Researcher: The target is a DUF7768 domain-containing protein from [Ochrobactrum] quorumnocens: MDGYTILQERCNDNEQPLVIIETPYSGDVEANTAYARVGLLDSLRRGEAPIVSHLLHTQVLDNMRPDERSLGIKAGLAWYQAATKCVVYTDRGISGGTERGIDRAEQHGVAIECRWLEKNAWLAGENSEQH

The starting binder is a nanobody: EVQLVESGGGLVQAGESLRLSCAASGSIRRILTMGWYRQPPGKQREGVAAIQLNDDTVYAESVKGRFAISKANAKNTVYLQMNSLRPEDTAVYYCKVLAGRRTYWGQGTQVTVSS

This is the structural model for those sequences.
């Protein structure tokens, strides 16, 4: 078997798509982290290879320190160089971090996909809102 | 800042159809979700239908099979095709748009379905 055949077979490999998960972090951090974990699991169950940068970076960086927050944001956005998709979970609204992620995805030509984790919550929760 | 303009409401007979439109204008950040809510007389506002950027949709059970949501991205416009209308569909219909970080609401358009 020649090297071209082996490389061609590897190129046809069914590797999971690399995706960047965008969910809020700041604010109610405990609730947002729990939400992000559910989004991560949803992505994994779809056969994706997800990165949720704030679930990773806040383990070692203090988001209350501006220099460390900036470092984490910068590192998180750098993944868009390699990602195939920007996945936004919209149930809890859109954070400034999510908006930065979407902007970076567009700069790299990365497709954006929006998801609800709980479609019924969208319909039911909105019934109590005021104009 | 985003402005929403709703149109297409009115008075119709039961069994007829209406098509609502909502056009977003102004300083438009990318639109992620567009949808419709309604407030029947004397009742709380309820979700009707929504469409995501990637065309995923959700419908209230009471309107499935009768209403269809769609959008024209080039026009920043969402539509609600309302078929087989019933008197219980009588409500003020509101457009809701998630653009960037903000949620915007239209002023509402009256739909009245007489028996």
């Amino acid at each position: 078997m020649d090297g071209y055949t082996i490389l061609q077979e590897r190129c046809n490999d069914n590797e999971q798509p690399l995706v960047i998960i965008e969910t809020p972090y700041s604010g109610d951090v405990e609730a947002n982290t729990a939400y992000a974990r559910v989004g991560l699991l949803d992505s994994l169950r779809r056969g994706e290879a997800p990165i949720v940068s704030h679930l990773l970076h806040t383990q070692v960086l203090d988001n209350m320190r501006p220099d460390e927050r900036s470092l984490g944001i910068k590192a998180g956005l750098a993944w868009y160089q390699a990602a195939t998709k920007c996945v936004v979970y919209t149930d809890r609204g859109i954070s400034g971090g999510t908006e930065r992620g979407i902007d970076r995805a567009e700069q790299h030509g990365v497709a954006i996909e929006c998801r609800w984790l709980e479609k019924n919550a969208w319909l039911a929760g909105e019934n109590s809102e005021q104009h | 800042e985003v402005q929403l303009v709703e149109s297409g409401g009115g008075l119709v007979q039961a069994g007829e159809s209406l098509r609502l439109s909502c056009a977003a204008s102004g300083s438009i950040r990318r639109i992620l979700t567009m949808g419709w809510y309604r407030q029947p007389p004397g009742k709380q506002r309820e979700g009707v239908a929504a469409i995501q950027l990637n065309d995923d949709t959700v419908y209230a059970e009471s309107v499935k099979g009768r209403f269809a949501i769609s959008k024209a991205n080039a026009k920043n416009t969402v539509y609600l095709q309302m078929n087989s209308l019933r008197p219980e569909d009588t409500a003020v219909y509101y457009c809701k748009v998630l653009a960037g970080r903000r949620t915007y609401w239209g002023q509402g358009t009256q739909v009245t379905v007489s028996s």

Where do they meet?

Modeller: The structures and binding changes here are all computed, not observed, and numbering runs sequentially along each chain. The binder's CDR1 meets a target helix carrying Glu99, Ile102, Asp103 and Glu106, while CDR3 covers the target's Ile94. CDR2 follows the target's strand at Ile112 to Cys114 and the loop holding Trp116, Lys119 and Trp122.

Researcher: Take T33L with N54K. The binder's Thr33 grazes the target's Thr90 and Trp116; its Asn54 rests on Glu113 and hydrogen-bonds to the Cys114 backbone. Is the variant going to bind worse?

Modeller: Yes, far worse by prediction, with no reliable pose. Lysine may be too long to replace asparagine's backbone bond, though Leu33 could also be responsible.

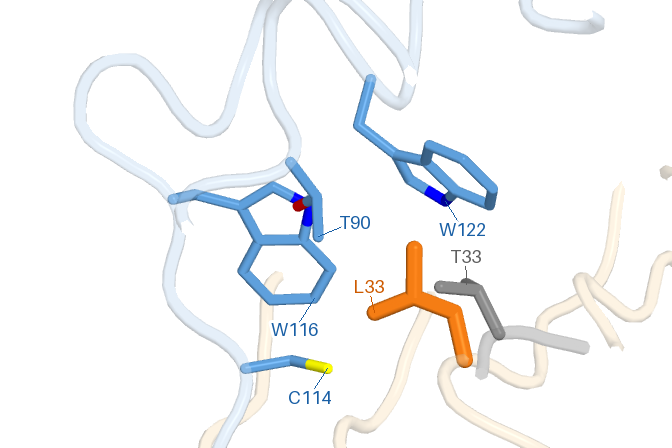
T33L beside target Thr90, Cys114, Trp116 and Trp122, with the old side chain gray, the new one orange and target residues blue. Here and below, any dashes link polar atoms that lie close in one sampled model; only those that persist from model to model count as bonds in the text.

Researcher: What about R29P, R30S and T57Q? The binder's Arg29 forms salt bridges with the target's Glu99 and Asp103, Arg30 with Asp103 and Glu106, and Thr57's backbone bonds to Lys119. Is this a poorer binder than the start?

Modeller: A far poorer one is predicted, and its placement is uncertain. Removing both positive charges facing the acidic helix is a plausible cause.

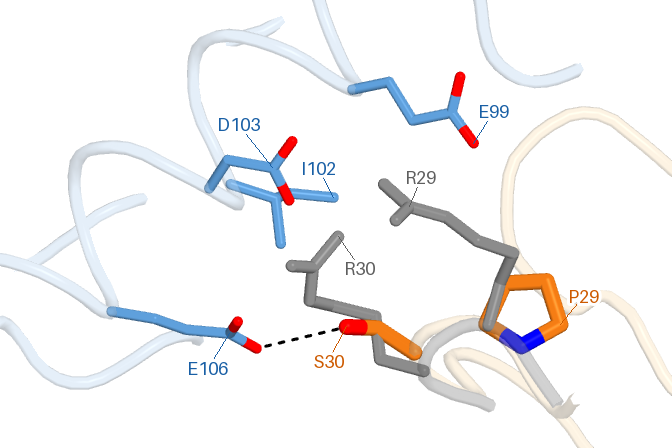
R29P and R30S with target Glu99, Ile102, Asp103 and Glu106.

Researcher: N54F and T57H replace the binder residues bonded to the target's Cys114 and Lys119. Is binding preserved?

Modeller: No, predicted binding is greatly reduced. Phe54 still lies against Glu113, but both hydrogen bonds disappear, and the binder's Leu53 leaves Cys114. Rings may fit this strand edge less well than small polar groups.

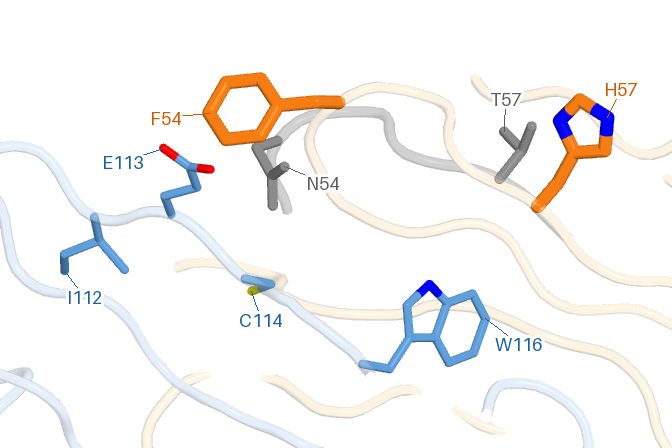
N54F and T57H with target Ile112, Glu113, Cys114 and Trp116.

Researcher: The binder's Leu32 sits among the target's Ile94, Ile102 and Cys114, and Arg101 lies along Ile94, Ser95, Gly96 and Glu99. How do L32K and R101Y alter the interaction?

Modeller: The modelled interaction is sharply diminished, leaving no trustworthy pose. Burying lysine in a greasy patch is probably costly, and tyrosine removes a positive charge near Glu99.

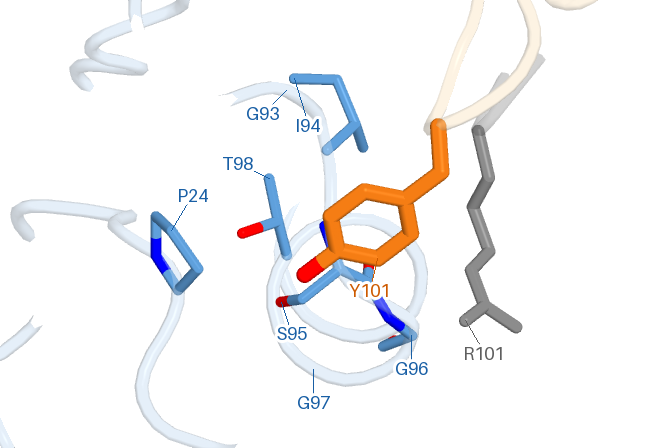
R101Y laid onto the earlier pose, with target Pro24 and Gly93 through Thr98.

Researcher: R30A, L32F and T57I alter the binder's contacts with the target's acidic helix, that greasy patch and Lys119. How should the variant rank?

Modeller: Below the start in predicted binding. Ala30 has no lasting contact, Phe32 keeps both isoleucines but misses Cys114, and Ile57 lacks the Lys119 bond. Any of these losses could contribute.

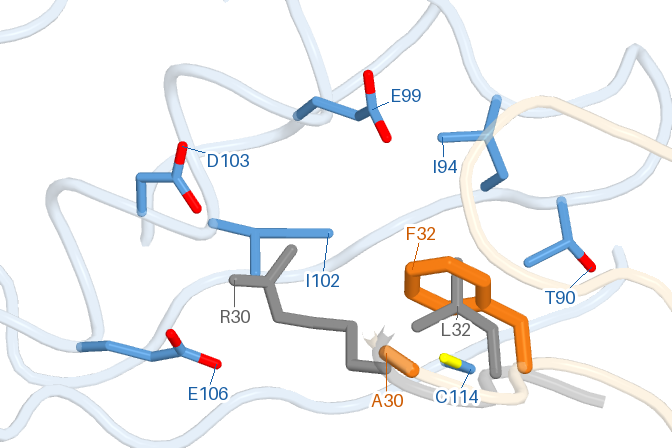
L32F and R30A with target Ile94, Ile102, Asp103, Glu106 and Cys114.

Researcher: Consider Q52T and V58K. The binder's Gln52 bonds to the target's Thr90 and touches Cys114 and Trp116; Val58 touches Trp116, Lys119 and Leu123. Is this going to bind worse?

Modeller: No, it is predicted to bind better, and both changes carry forward. Thr52 keeps Cys114 and Trp116 but drops the Thr90 bond. Lys58 lies against Trp116, Lys119 and Trp122 and bonds to the Ala121 backbone. Its hydrocarbon stem and polar tip probably suit this aromatic loop, though Thr52 may share the credit.

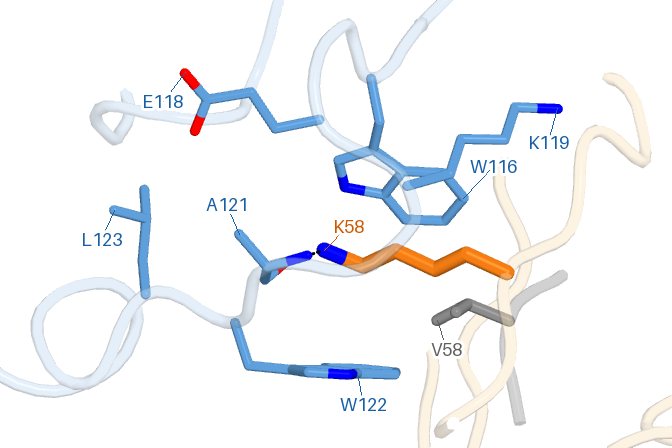
V58K with target Trp116, Lys119, Ala121, Trp122 and Leu123.

Researcher: The binder's Arg30 now contacts the target's Glu106 and Ile112, Thr52 contacts Cys114 and Trp116, and Asn54 still bonds to Cys114. Do R30Y, T52M and N54Y make a poorer binder than the best design so far?

Modeller: Yes, far poorer in the prediction, without a dependable pose. Larger side chains at 52 and 54 may crowd the strand, and Tyr30 cannot form a salt bridge.

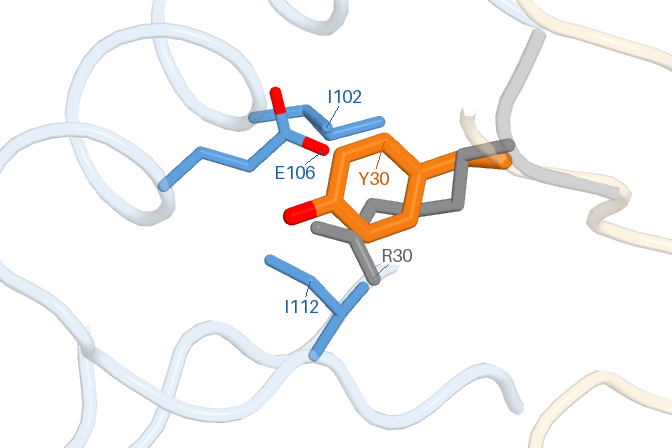
R30Y laid onto the earlier pose, with target Ile102, Glu106 and Ile112.

Researcher: Next come T33H, I51V and R101Q. The binder's Thr33 rests on the target's Trp116, Ile51 brushes it, and Arg101 meets Glu99 and His131. Is binding preserved?

Modeller: No, computed binding is reduced. His33 adds Thr90, Val51 loses touch, and Gln101 meets Ile94, Ser95 and Glu99. The binder's Asp56 also loses its salt bridge to Lys119. Removing the charge near Glu99 may outweigh the added packing.

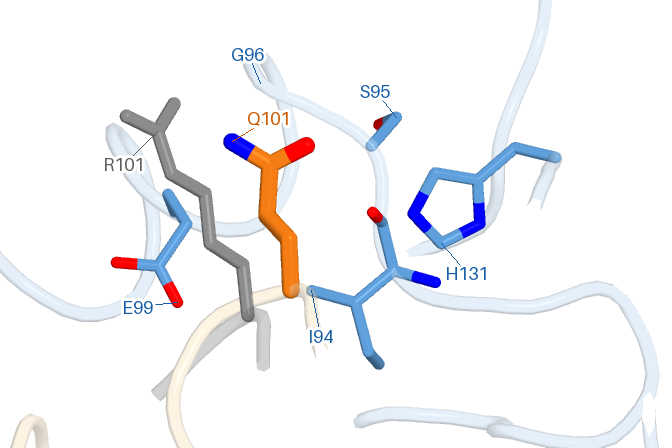
R101Q with target Ile94, Ser95, Gly96, Glu99 and His131.

Researcher: In the binder, Thr52 lies on the target's Cys114 and Trp116, Arg101 on Glu99 and His131, and Thr103 bonds to the Glu126 backbone. What do T52I, R101K and T103S do to the interaction?

Modeller: They greatly diminish it in the model, and no convincing pose emerges. That is hard to explain for such mild changes. Position 52 may need a small polar residue, or charge alone may not replace Arg101.

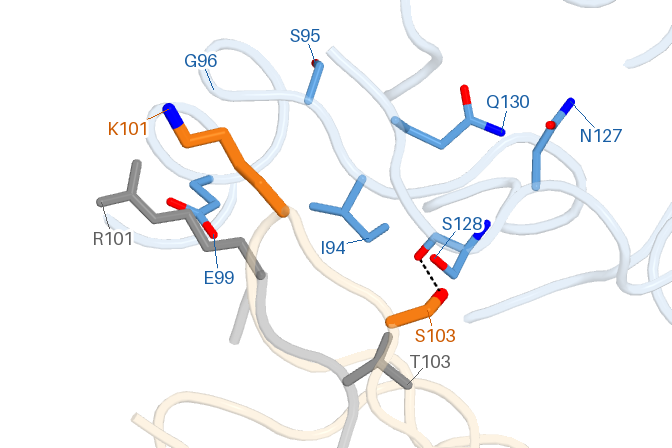
R101K and T103S with target Ile94, Glu99, Asn127, Ser128 and Gln130.

Researcher: L32F and R101P replace the binder's leucine on the target's Ile94, Ile102 and Cys114, and its arginine by Glu99. Where does that rank?

Modeller: Below the best design so far, by prediction. Phe32 keeps those partners and adds Glu99, while Pro101 only skims Ile94. Losing arginine's reach may be the cost, although both variants with Phe32 fall back.

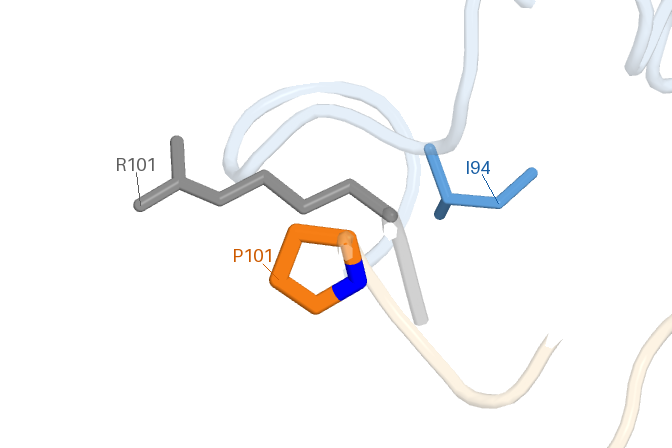
R101P with target Ile94, the old binder laid onto the new pose.

Researcher: Take R30I, T33E and T52N. The binder's Arg30 pairs with the target's Glu106 and touches Ile112, Thr33 touches Trp116, and Thr52 touches Cys114 and Trp116. Is binding going to be worse?

Modeller: No, it is expected to be better, and all three are kept. Ile30 rests on Ile112, Glu33 hydrogen-bonds to Trp116, and Asn52 bonds to the Cys114 backbone. The binder's Arg29 picks up the Glu106 salt bridge. The new hydrogen bonds probably help, and Arg30 appears replaceable when its neighbour serves the helix.

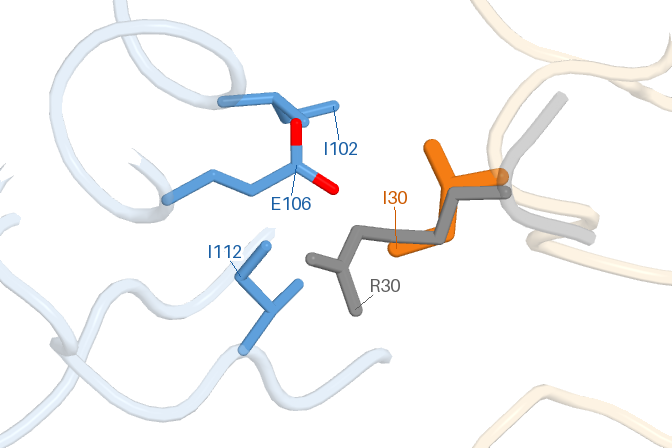
R30I with target Ile102, Glu106 and Ile112.

Researcher: The binder's Lys58 spans the target's tryptophans and bonds to Ala121, Tyr59 brushes Trp122, and Leu98 covers Thr90 and Ile94. Do K58S, Y59F and L98M give a poorer binder?

Modeller: Yes, a poorer one is predicted. Ser58 bonds to the Lys119 backbone but loses Trp122 and Ala121, Phe59 makes only glancing contact, and Met98 loses Thr90. The pose shifts, breaking the links from binder Asp56 and Thr57 to Lys119. Serine may be too short to anchor this loop.

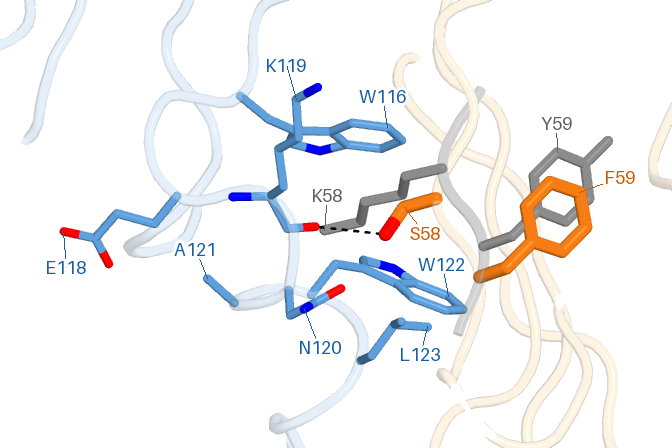
K58S and Y59F with target Trp116 and Glu118 through Leu123.

Researcher: With R29H and Y59L, the binder gives up an arginine bridging the target's Asp103 and Glu106, and a tyrosine grazing Trp122. Is binding preserved?

Modeller: Yes, essentially preserved in the prediction, and neither change is adopted. His29 hydrogen-bonds to Glu106, while Leu59 remains peripheral. A polar contact to the helix may be enough here.

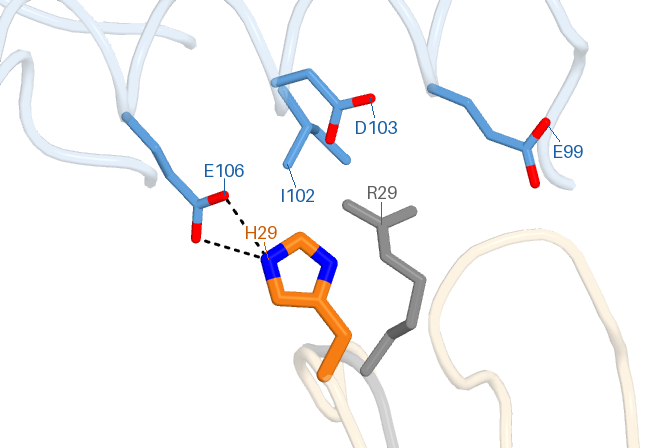
R29H with target Glu99, Ile102, Asp103 and Glu106.

Researcher: How do A50P, I51V and D56S alter the interaction? The binder's Ala50 touches the target's Trp116 and Trp122, Ile51 skims Trp116, and Asp56 touches Trp116 and pairs with Lys119.

Modeller: Its predicted strength is about unaltered, so the best design so far stays. All three keep their tryptophan contacts. The Lys119 salt bridge and the binder's Thr57 bond disappear, perhaps offset by new bonds from framework Tyr37 and Gly47 to the target's backbone at Trp122 and Leu123.

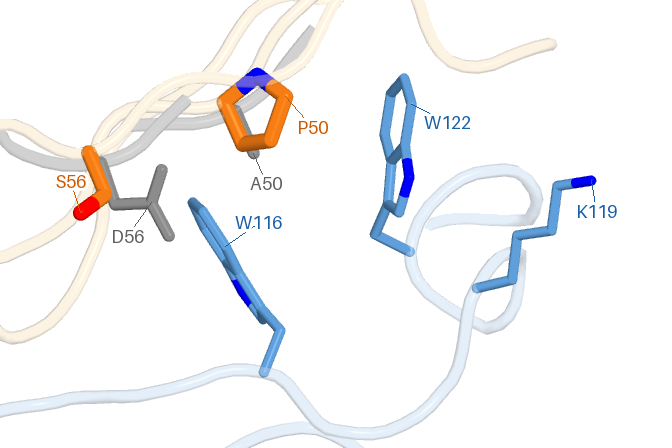
A50P and D56S with target Trp116, Lys119 and Trp122.

Researcher: The binder's Leu53 covers the target's Ile112 and Cys114, Lys58 holds the tryptophan loop, and Arg101 runs from Ile94 to Glu99. How should L53V, K58D and R101Y rank?

Modeller: Far below the best design so far in computed binding. Val53 trades Ile112 for Glu113, Asp58 bonds to Trp122 instead of Ala121, and Tyr101 retains only Glu99. The pose moves, taking the binder's Leu32 off Ile94 and Ile102, and that lost hydrophobic packing probably matters.

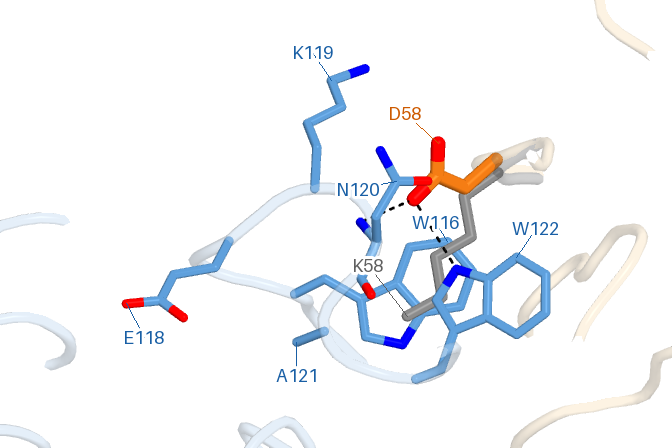
K58D with target Trp116 and Glu118 through Trp122.

Researcher: Consider R29K, G100S and R102G. The binder's Arg29 bridges the target's Asp103 and Glu106, Gly100 skims Ile94 and Glu99, and Arg102 has no stable partner. Is this going to bind worse?

Modeller: No, the prediction is better, and all three are kept. Lys29 retains both salt bridges, Ser100 rests against Ile102, and Gly102 brushes Ile94. Added packing or a more pliable CDR3 could explain the gain.

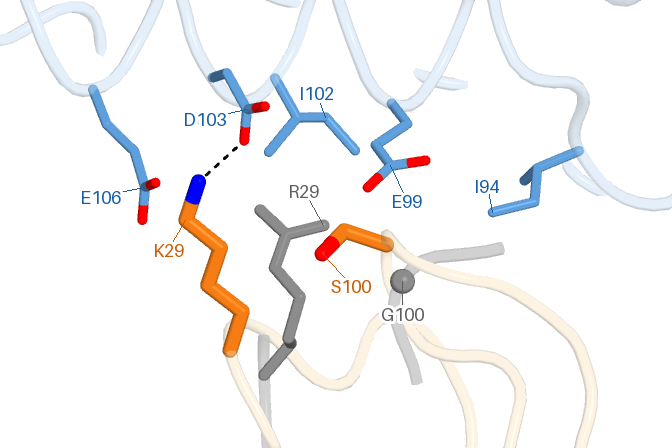
R29K and G100S with target Ile94, Glu99, Ile102, Asp103 and Glu106.

Researcher: Which design is best overall?

Modeller: The one from that step, with R29K, R30I, T33E, Q52N, V58K, G100S and R102G. It is predicted to bind far better than the start, with a confidently modelled interface: EVQLVESGGGLVQAGESLRLSCAASGSIKIILEMGWYRQPPGKQREGVAAINLNDDTKYAESVKGRFAISKANAKNTVYLQMNSLRPEDTAVYYCKVLASRGTYWGQGTQVTVSS

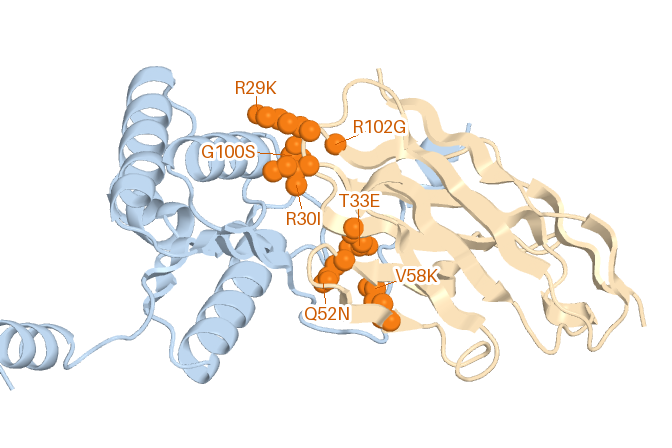
The final complex, target pale blue and binder pale orange, with side chains that differ from the start as orange spheres.

Researcher: What does this target want from a binder?

Modeller: No step isolates one change, so these preferences are inferred. The predictions favor a positive or hydrogen-bonding residue at binder position 29, facing the target's Asp103 and Glu106, and arginine at 101, beside Glu99. They favor leucines at binder positions 32, 53 and 98, covering the target's Ile94, Ile102, Ile112 and Cys114, with isoleucine at 30 and serine at 100 against the helix.

Along the strand, they favor binder asparagines at 52 and 54, bonding to the target's Cys114 backbone. At the loop, they favor binder Glu33 bonding to the target's Thr90 and Trp116, Thr57 beside Lys119, and Lys58 reaching across both tryptophans to Ala121.

They argue against charge or a ring at binder position 32, bulk at 52, 54 or 57, short side chains at 58, replacing Arg101, and stripping the positive charge from both 29 and 30 without leaving a polar partner for the acidic helix.